Antibody Fv design against barstar

Target, bacterial barstar: MDERREAIEIDLSAVTTPGELHTVLASALGFPDFYGRNWAAFWDAITGLVEMPRRLRLVGWAGFAAQLPDEARHLRGCLADALTQFPEWSAAVEAVEPSTAPDDGGW

Starting heavy (HC) and light (LC) chains, each numbered sequentially: VH: QVQLQQWGAGLLKPSETLSLTCAVYGGSFRGDYWSWIRQPPGKGLEWIGEIYLNGSANYNPSLKSRVTMSVDTSKNQFSLKVSSVTAADTAVYFCARSDFLTEALDVWGKGTTVTVSS VL: QSVLTQPPSASGTPGQRVSISCSGSSSNIGANNVWWYQQLPGTAPKLLIFNNNKRPSGVPDRFSGSKSGTSASLAISGLRSEDEADYYCAAWDSSLSSGVFGTGTKVTVL

A model of the two together, with the target as the first chain:
């Protein structure tokens, strides 16, 4: 069984609280039921409990970061530190916005 | 490898609007934040602001009332406007990429010298 | 505005170790990561250190960073003439919702 996914998308667009954030992260990445729902637990999970995908796409980043700016910085910090310390096992991460049909121009 | 090219008018009179543009080459415009930093002659660096591809921006509170940033995703460009300039706005202005994960300014433009005369 | 404070200058002879302090507060260095930038005369700044103590590819290992409490430090070991430059620390300030730079340190190689 190939446990290392090529890519996972995590939809952050409906997240409004830190608790919802940890629920969405745990579900998307397959964290165990004992997940402590804090950033130390997140670090332990992504570096030692689950196999991270090769790529991680964070969908709806702009709205999430505006709503929960401190959580957005903590999430990025953990993912950056993991990628720096354990590059072979950590996800390459990108932010993605939901597809819309905008007009061309200044946006 | 991402590269930045910047341009704009270098000589302004007081009360005019400073307008600078930065073009992004060699990489994805999407996903990172795009920043402007300035450096008055003989002085240190001052963070002006950053913008995300959807137009969301954060600005230095001391400049916020006069600063507007924008993006043009069709051209891979982002821009800075500073209204009502004075001699205090004389500086070298740099555009830079702020890496999504580390928030580091890891790619910089070469700078544009802006002088506000009296 | 909130400013990260650095000594205005530091100096050493070739081969020596030079340290540059960066003093902040609980809303910036105390809560957030620190970056360091090198600016050679007449050029744009260049990233030296990110996330307190990490070096990007191409930065020599004689550059190192550290953070403790509300302060950070950049160390340059094995000082070389090409290290003569201005050095800036930087951090996000959560109370201002803004990036902030240190006051800058000119390093002179004697």
């Amino acid at each position: 069984m190939d446990e290392r996914r090529e890519a996972i998308e995590i939809d952050l667009s409906a997240v409004t609280t830190p608790g919802e954030l940890h629920t969405v992260l745990a579900s998307a990445l397959g964290f165990p039921d004992f997940y402590g729902r804090n950033w130390a637990a997140f670090w332990d999970a992504i570096t030692g409990l689950v196999e991270m995908p090769r790529r991680l796409r964070l969908v709806g980043w702009a709205g999430f970061a505006a709503q929960l700016p401190d959580e957005a910085r903590h999430l990025r910090g953990c993912l950056a530190d993991a990628l720096t310390q354990f590059p072979e096992w950590s996800a390459a991460v990108e932010a993605v916005e939901p597809s819309t049909a905008p007009d061309d121009g200044g946006w | 490898q991402v590269q930045l090219q910047q341009w704009g008018a270098g000589l302004l009179k007081p009360s005019e609007t400073l307008s600078l543009t930065c073009a992004v080459y060699g990489g994805s415009f999407r996903g990172d934040y795009w920043s402007w930093i300035r450096q008055p002659p003989g002085k240190g660096l001052e963070w002006i602001g950053e913008i995300y591809l959807n137009g969301s921006a954060n600005y230095n509170p001391s400049l916020k009332s006069r600063v507007t940033m924008s993006v043009d995703t069709s051209k891979n460009q982002f821009s800075l406007k500073v209204s009502s300039v004075t001699a205090a706005d004389t500086a070298v202005y740099f555009c830079a990429r702020s890496d999504f994960l580390t928030e580091a300014l890891d790619v910089w433009g070469k700078g544009t010298t802006v002088t506000v005369s009296s | 505005q909130s400013v990260l404070t650095q000594p205005p200058s530091a100096s050493g002879t070739p081969g020596q170790r030079v340290s540059i302090s960066c003093s902040g507060s609980s809303s910036n260095i105390g809560a957030n990561n620190v970056w360091w930038y090198q600016q050679l005369p007449g050029t744009a700044p260049k990233l030296l250190i990110f996330n307190n103590n990490k070096r990007p590819s191409g930065v020599p290992d004689r550059f190192s960073g550290s953070k403790s409490g509300t302060s950070a430090s950049l160390a340059i070991s094995g000082l070389r003439s090409e290290d003569e430059a201005d050095y800036y620390c930087a951090a996000w300030d959560s109370s201002l919702s803004s990036g902030v730079f240190g006051t800058g340190t000119k390093v002179t190689v004697l």

All structures and binding outcomes here were predicted by computation, and none was measured.

Round 1. Tryptophan went in place of HC Leu101, which lay against target Arg76, Leu79, Ala80 and Val93, and glutamate in place of LC Trp92, which touched target Arg73. The pair was predicted to bind far worse than the starting baseline. No reliable pose emerged, and neither swap could be blamed alone.

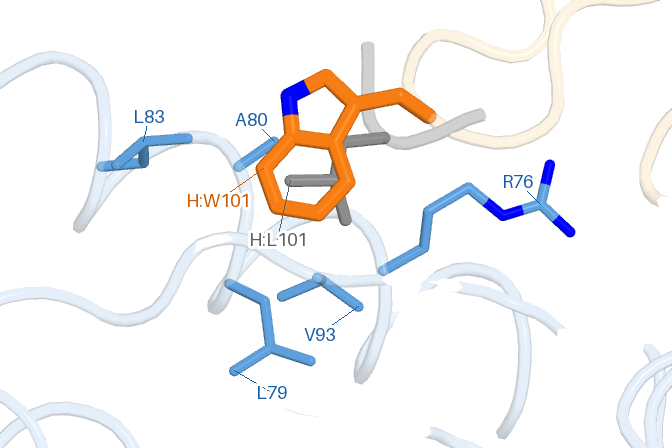
Tryptophan (orange) in place of HC Leu101 (gray), with target Arg76, Leu79, Ala80 and Val93 (blue). Only one of the repeated predictions is pictured each time, with dashes for its possible hydrogen bonds; some don't hold up in repeat predictions, and the text doesn't count them.

Round 2. Aspartate was tried in place of HC Gly31, which grazed target Ala95. The design ranked far lower. It gave no dependable pose to explain why, though the loop may need glycine's flexibility or small size.

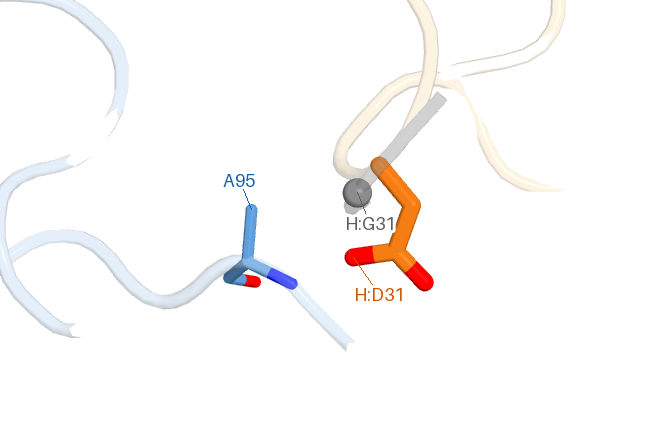
Aspartate in place of HC Gly31, with target Ala95.

Round 3. Tryptophan went in place of HC Glu103, which formed salt bridges with target Arg73 and Arg76. This was expected to reduce affinity sharply. The complex could not be modelled with confidence, but the two arginines probably needed an acidic partner.

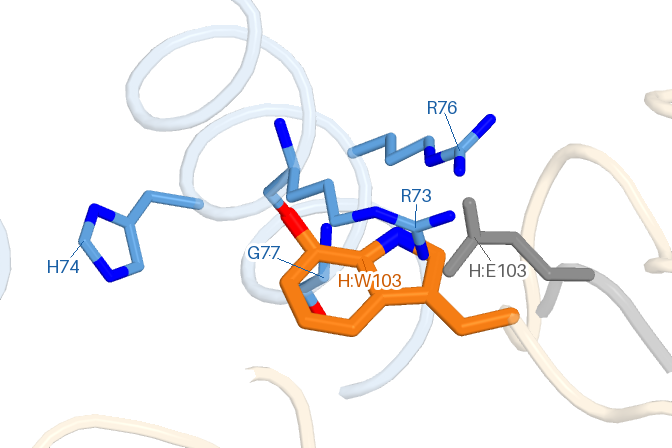
Tryptophan in place of HC Glu103, with target Arg73 and Arg76.

Round 4. The swap was methionine in place of HC Phe100, which rested on target Leu58, Trp61, Arg76 and Ala95. Predicted binding was much worse, and the pose was uncertain. A flexible chain may have been a poor substitute for a broad ring on this largely nonpolar patch.

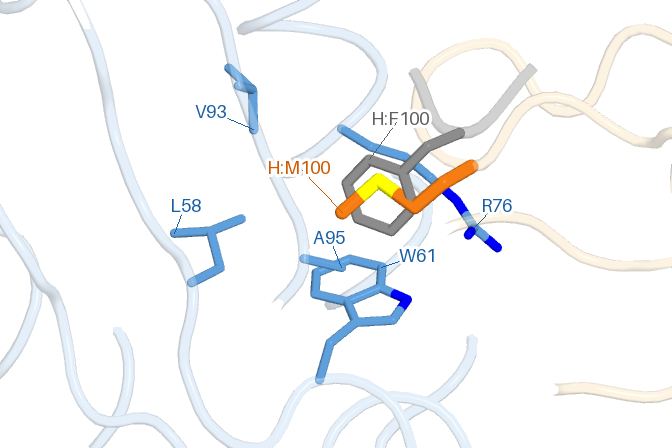
Methionine in place of HC Phe100, with target Leu58, Trp61, Arg76 and Ala95.

Round 5. Phenylalanine went in place of LC Asn32, which had no stable contact, and glutamine in place of LC Asn51, which hydrogen-bonded to target Asp81. The pair ranked higher and became the baseline. In a shifted pose, the ring met target Asp70, Arg73 and His74, while glutamine hydrogen-bonded to Asp81, Thr84 and the Ala80 backbone. HC Tyr33 also switched its hydrogen bond from target Trp61 to Arg76. Added packing, longer polar reach or both could have helped.

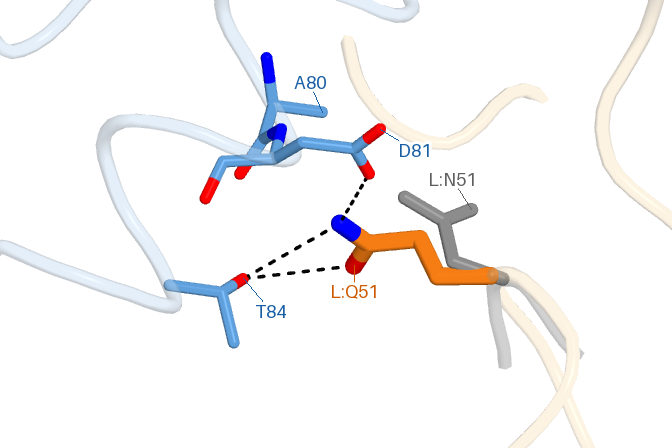
Glutamine in place of LC Asn51, with target Ala80, Asp81 and Thr84.

Round 6. Glutamate was tried in place of HC Tyr33, which touched and hydrogen-bonded to target Arg76. Predicted binding was about the same, so the baseline stayed. Glutamate made a salt bridge with target Arg76 and a hydrogen bond to Trp61, while HC Tyr52 lost its hold on that tryptophan. Gains and losses may have cancelled.

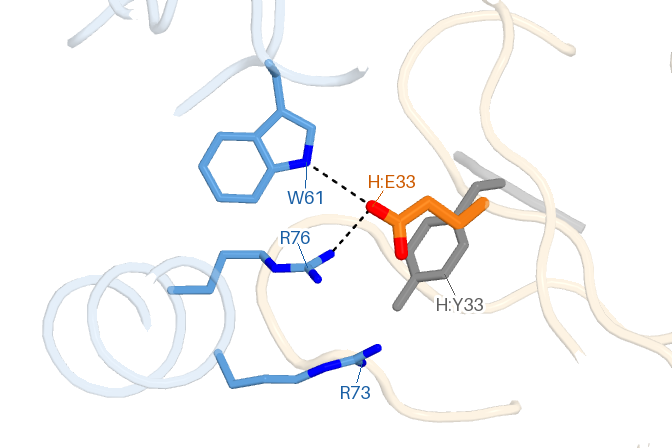
Glutamate in place of HC Tyr33, with target Trp61, Arg73 and Arg76.

Round 7. Tyrosine went in place of HC Leu53, which had no lasting target contact. The swap was expected to enhance affinity and was kept. The ring lay against target Glu97 and the pose shifted, bringing HC Tyr52 onto the same residue and HC Tyr33 back from target Arg76 to Trp61. Broader aromatic packing probably contributed.

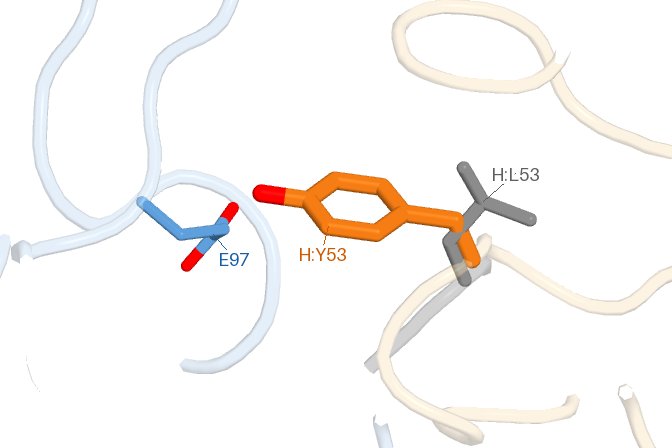
Tyrosine in place of HC Leu53, with target Glu97.

Round 8. The swap was glutamate in place of HC Leu101, still seated against target Arg76, Leu79, Ala80 and Val93. It ranked far below the baseline. Glutamate only brushed this mostly hydrophobic patch, which likely offered little compensation for stripping water from a charge.

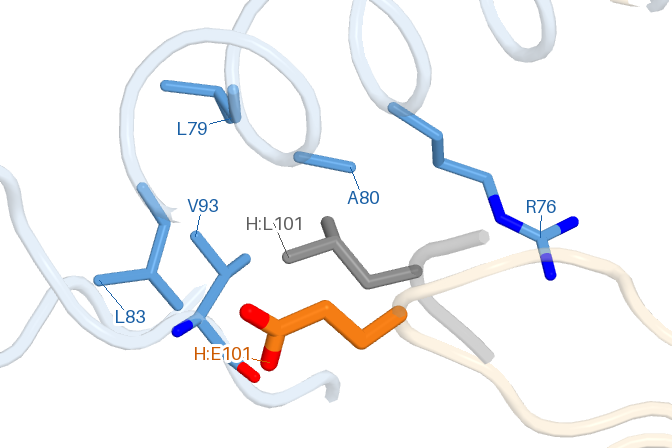
Glutamate in place of HC Leu101, with target Arg76, Leu79, Ala80 and Val93.

Round 9. Aspartate was tried in place of HC Leu101, which covered that same patch. The variant was predicted to bind worse. Aspartate just grazed target Ala80 and Val93, again suggesting a need for nonpolar packing. The contacts did not explain why it cost less than glutamate.

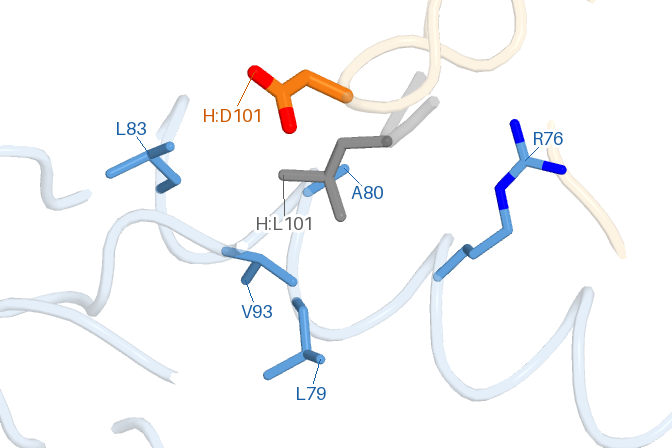
Aspartate in place of HC Leu101, with target Arg76, Leu79, Ala80 and Val93.

Round 10. Leucine went in place of HC Tyr53, which touched target Glu97, and valine in place of HC Phe100, which covered target Leu58, Trp61, Arg76 and Ala95. Together they ranked far lower. The pose shifted, leucine found no steady partner, and valine packed only against target Trp61, with a backbone hydrogen bond to Arg76. Undoing round 7 presumably explained part of the drop, and valine's smaller surface may have added to it.

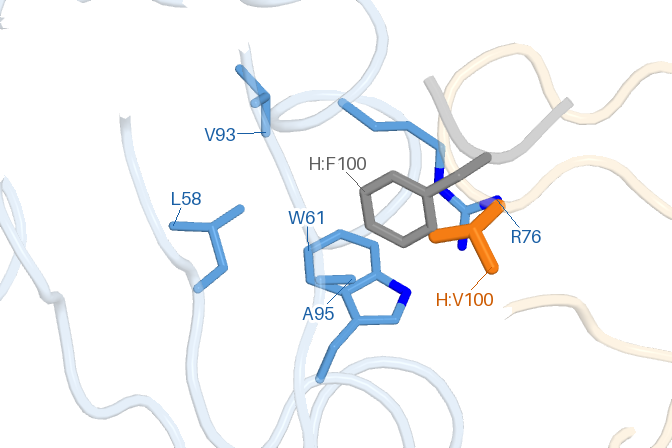
Valine in place of HC Phe100, with target Leu58, Trp61, Arg76 and Ala95.

Round 11. Glutamate again went in place of HC Tyr33, which now leaned on and hydrogen-bonded to target Trp61. The swap was expected to reduce affinity. Glutamate formed a salt bridge with target Arg76 but, unlike in round 6, made no bond to Trp61. The pose adopted in round 7 had apparently made tyrosine more valuable here.

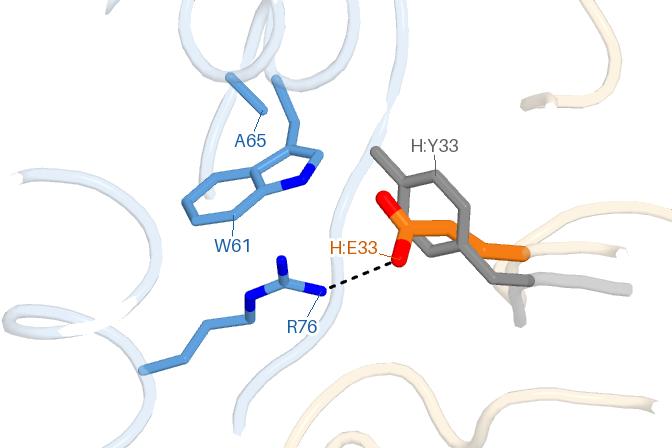
Glutamate in place of HC Tyr33, with target Trp61, Ala65 and Arg76.

Round 12. Histidine was tried in place of LC Asn33, which lightly touched target Gly77 and Asp81. The design was predicted to bind better and became the baseline. Histidine settled against target Gly77 and hydrogen-bonded to Asp81. Its ring plausibly filled space over the glycine, which has no side chain, while offering the acid a donor.

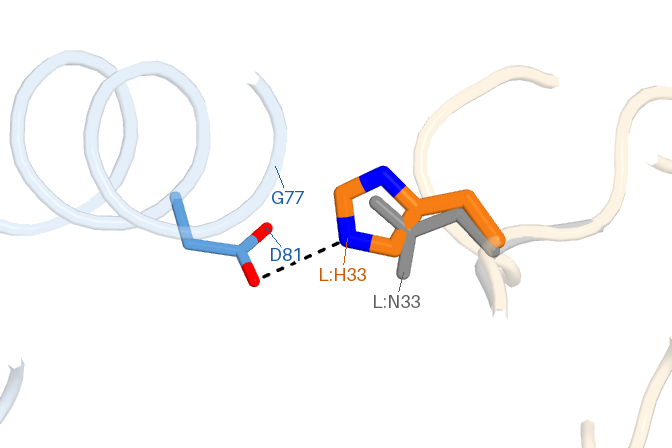
Histidine in place of LC Asn33, with target Gly77 and Asp81.

Round 13. Asparagine went in place of both LC Phe32, which touched target Asp70, Arg73 and His74, and LC Gln51, which bonded to target Ala80, Asp81 and Thr84. This reversal ranked lower. LC Asn32 merely skimmed target Arg73, and LC Asn51 kept only the bond to target Asp81. Links from HC Glu50 to target Arg73 and LC Trp92 to target Asp70 also disappeared. The result supported the round 5 pair without separating their contributions.

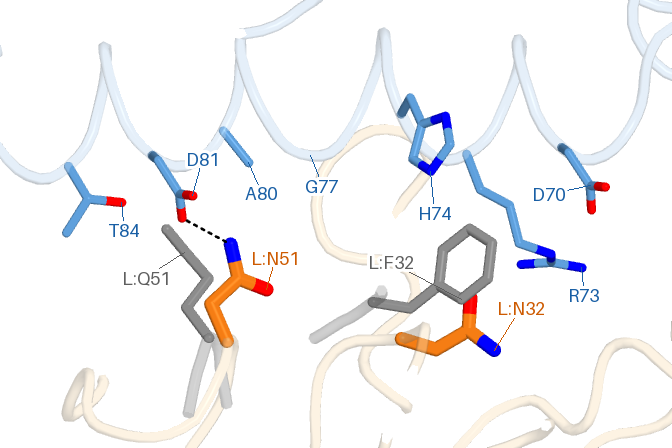
Asparagine in place of LC Phe32 and LC Gln51, with target Asp70, Arg73, Asp81 and Thr84.

Round 14. The swap was tyrosine in place of LC Gln51, which hydrogen-bonded to target Asp81, Thr84 and the Ala80 backbone. Expected affinity fell steeply. Tyrosine lay against target Ala80 and Thr84 but made none of those bonds, suggesting that this site rewarded well-placed polar groups over bulk.

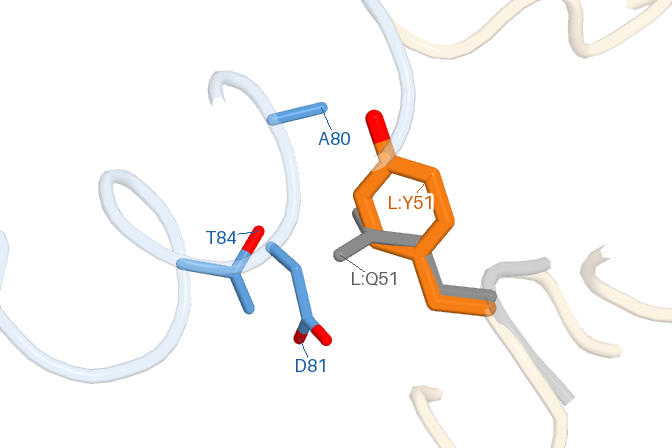
Tyrosine in place of LC Gln51, with target Ala80, Asp81 and Thr84.

Round 15. Arginine went in place of HC Glu103, the salt-bridge partner of target Arg73 and Arg76. The variant was predicted to bind far worse. It took a different pose, in which the new arginine had no stable contact. As in round 3, losing the acid was the likely cause, here perhaps compounded by repulsion.

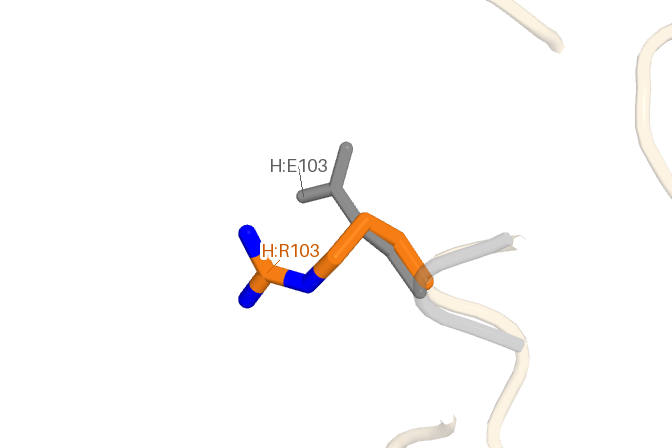
Arginine in place of HC Glu103, with the earlier binder laid onto the new pose.

Round 16. Leucine went in place of HC Glu50, which formed a salt bridge with target Arg73, and asparagine in place of LC Ser94, which grazed target Asp70. The pair ranked far below the baseline. Leucine made no steady contact, asparagine stayed marginal, and a shifted pose took HC Tyr52 off target Trp61 and HC Phe100 off target Leu58. The lost salt bridge was a plausible cause, but neither swap was tested alone.

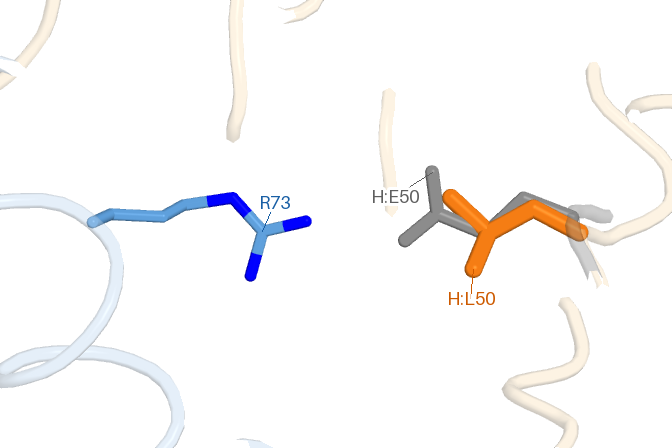
Leucine in place of HC Glu50, with target Arg73.

The best design came from round 12 and was predicted to bind far better than the start, with a confidently modelled interface. It carried HC Tyr53, LC Phe32, LC His33 and LC Gln51.

Final sequences: VH: QVQLQQWGAGLLKPSETLSLTCAVYGGSFRGDYWSWIRQPPGKGLEWIGEIYYNGSANYNPSLKSRVTMSVDTSKNQFSLKVSSVTAADTAVYFCARSDFLTEALDVWGKGTTVTVSS VL: QSVLTQPPSASGTPGQRVSISCSGSSSNIGAFHVWWYQQLPGTAPKLLIFQNNKRPSGVPDRFSGSKSGTSASLAISGLRSEDEADYYCAAWDSSLSSGVFGTGTKVTVL

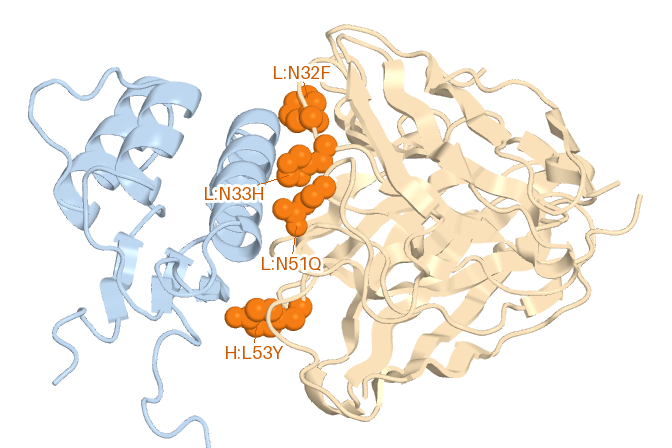
The final complex, with the target pale blue, the binder pale orange and the changed side chains as orange spheres.

Against this target, the predictions favored a hydrophobic center: an aromatic ring at HC 100 over target Leu58 and Trp61, and leucine at HC 101 against target Leu79, Ala80 and Val93. Beside it, they favored an acid at HC 103 for target Arg73 and Arg76, and probably another at HC 50. Around this center, they preferred tyrosines at HC 33 and HC 53 for target Trp61 and Glu97, and hydrogen-bonding side chains at LC 33 and LC 51 near target Asp81. Phenylalanine at LC 32 was favored only as tested, together with LC Gln51. The predictions argued against putting an acid at HC 101, giving up the ring at HC 100 or the charge at HC 103, placing aspartate at HC 31, and trading the hydrogen bonds of LC 51 for bulk.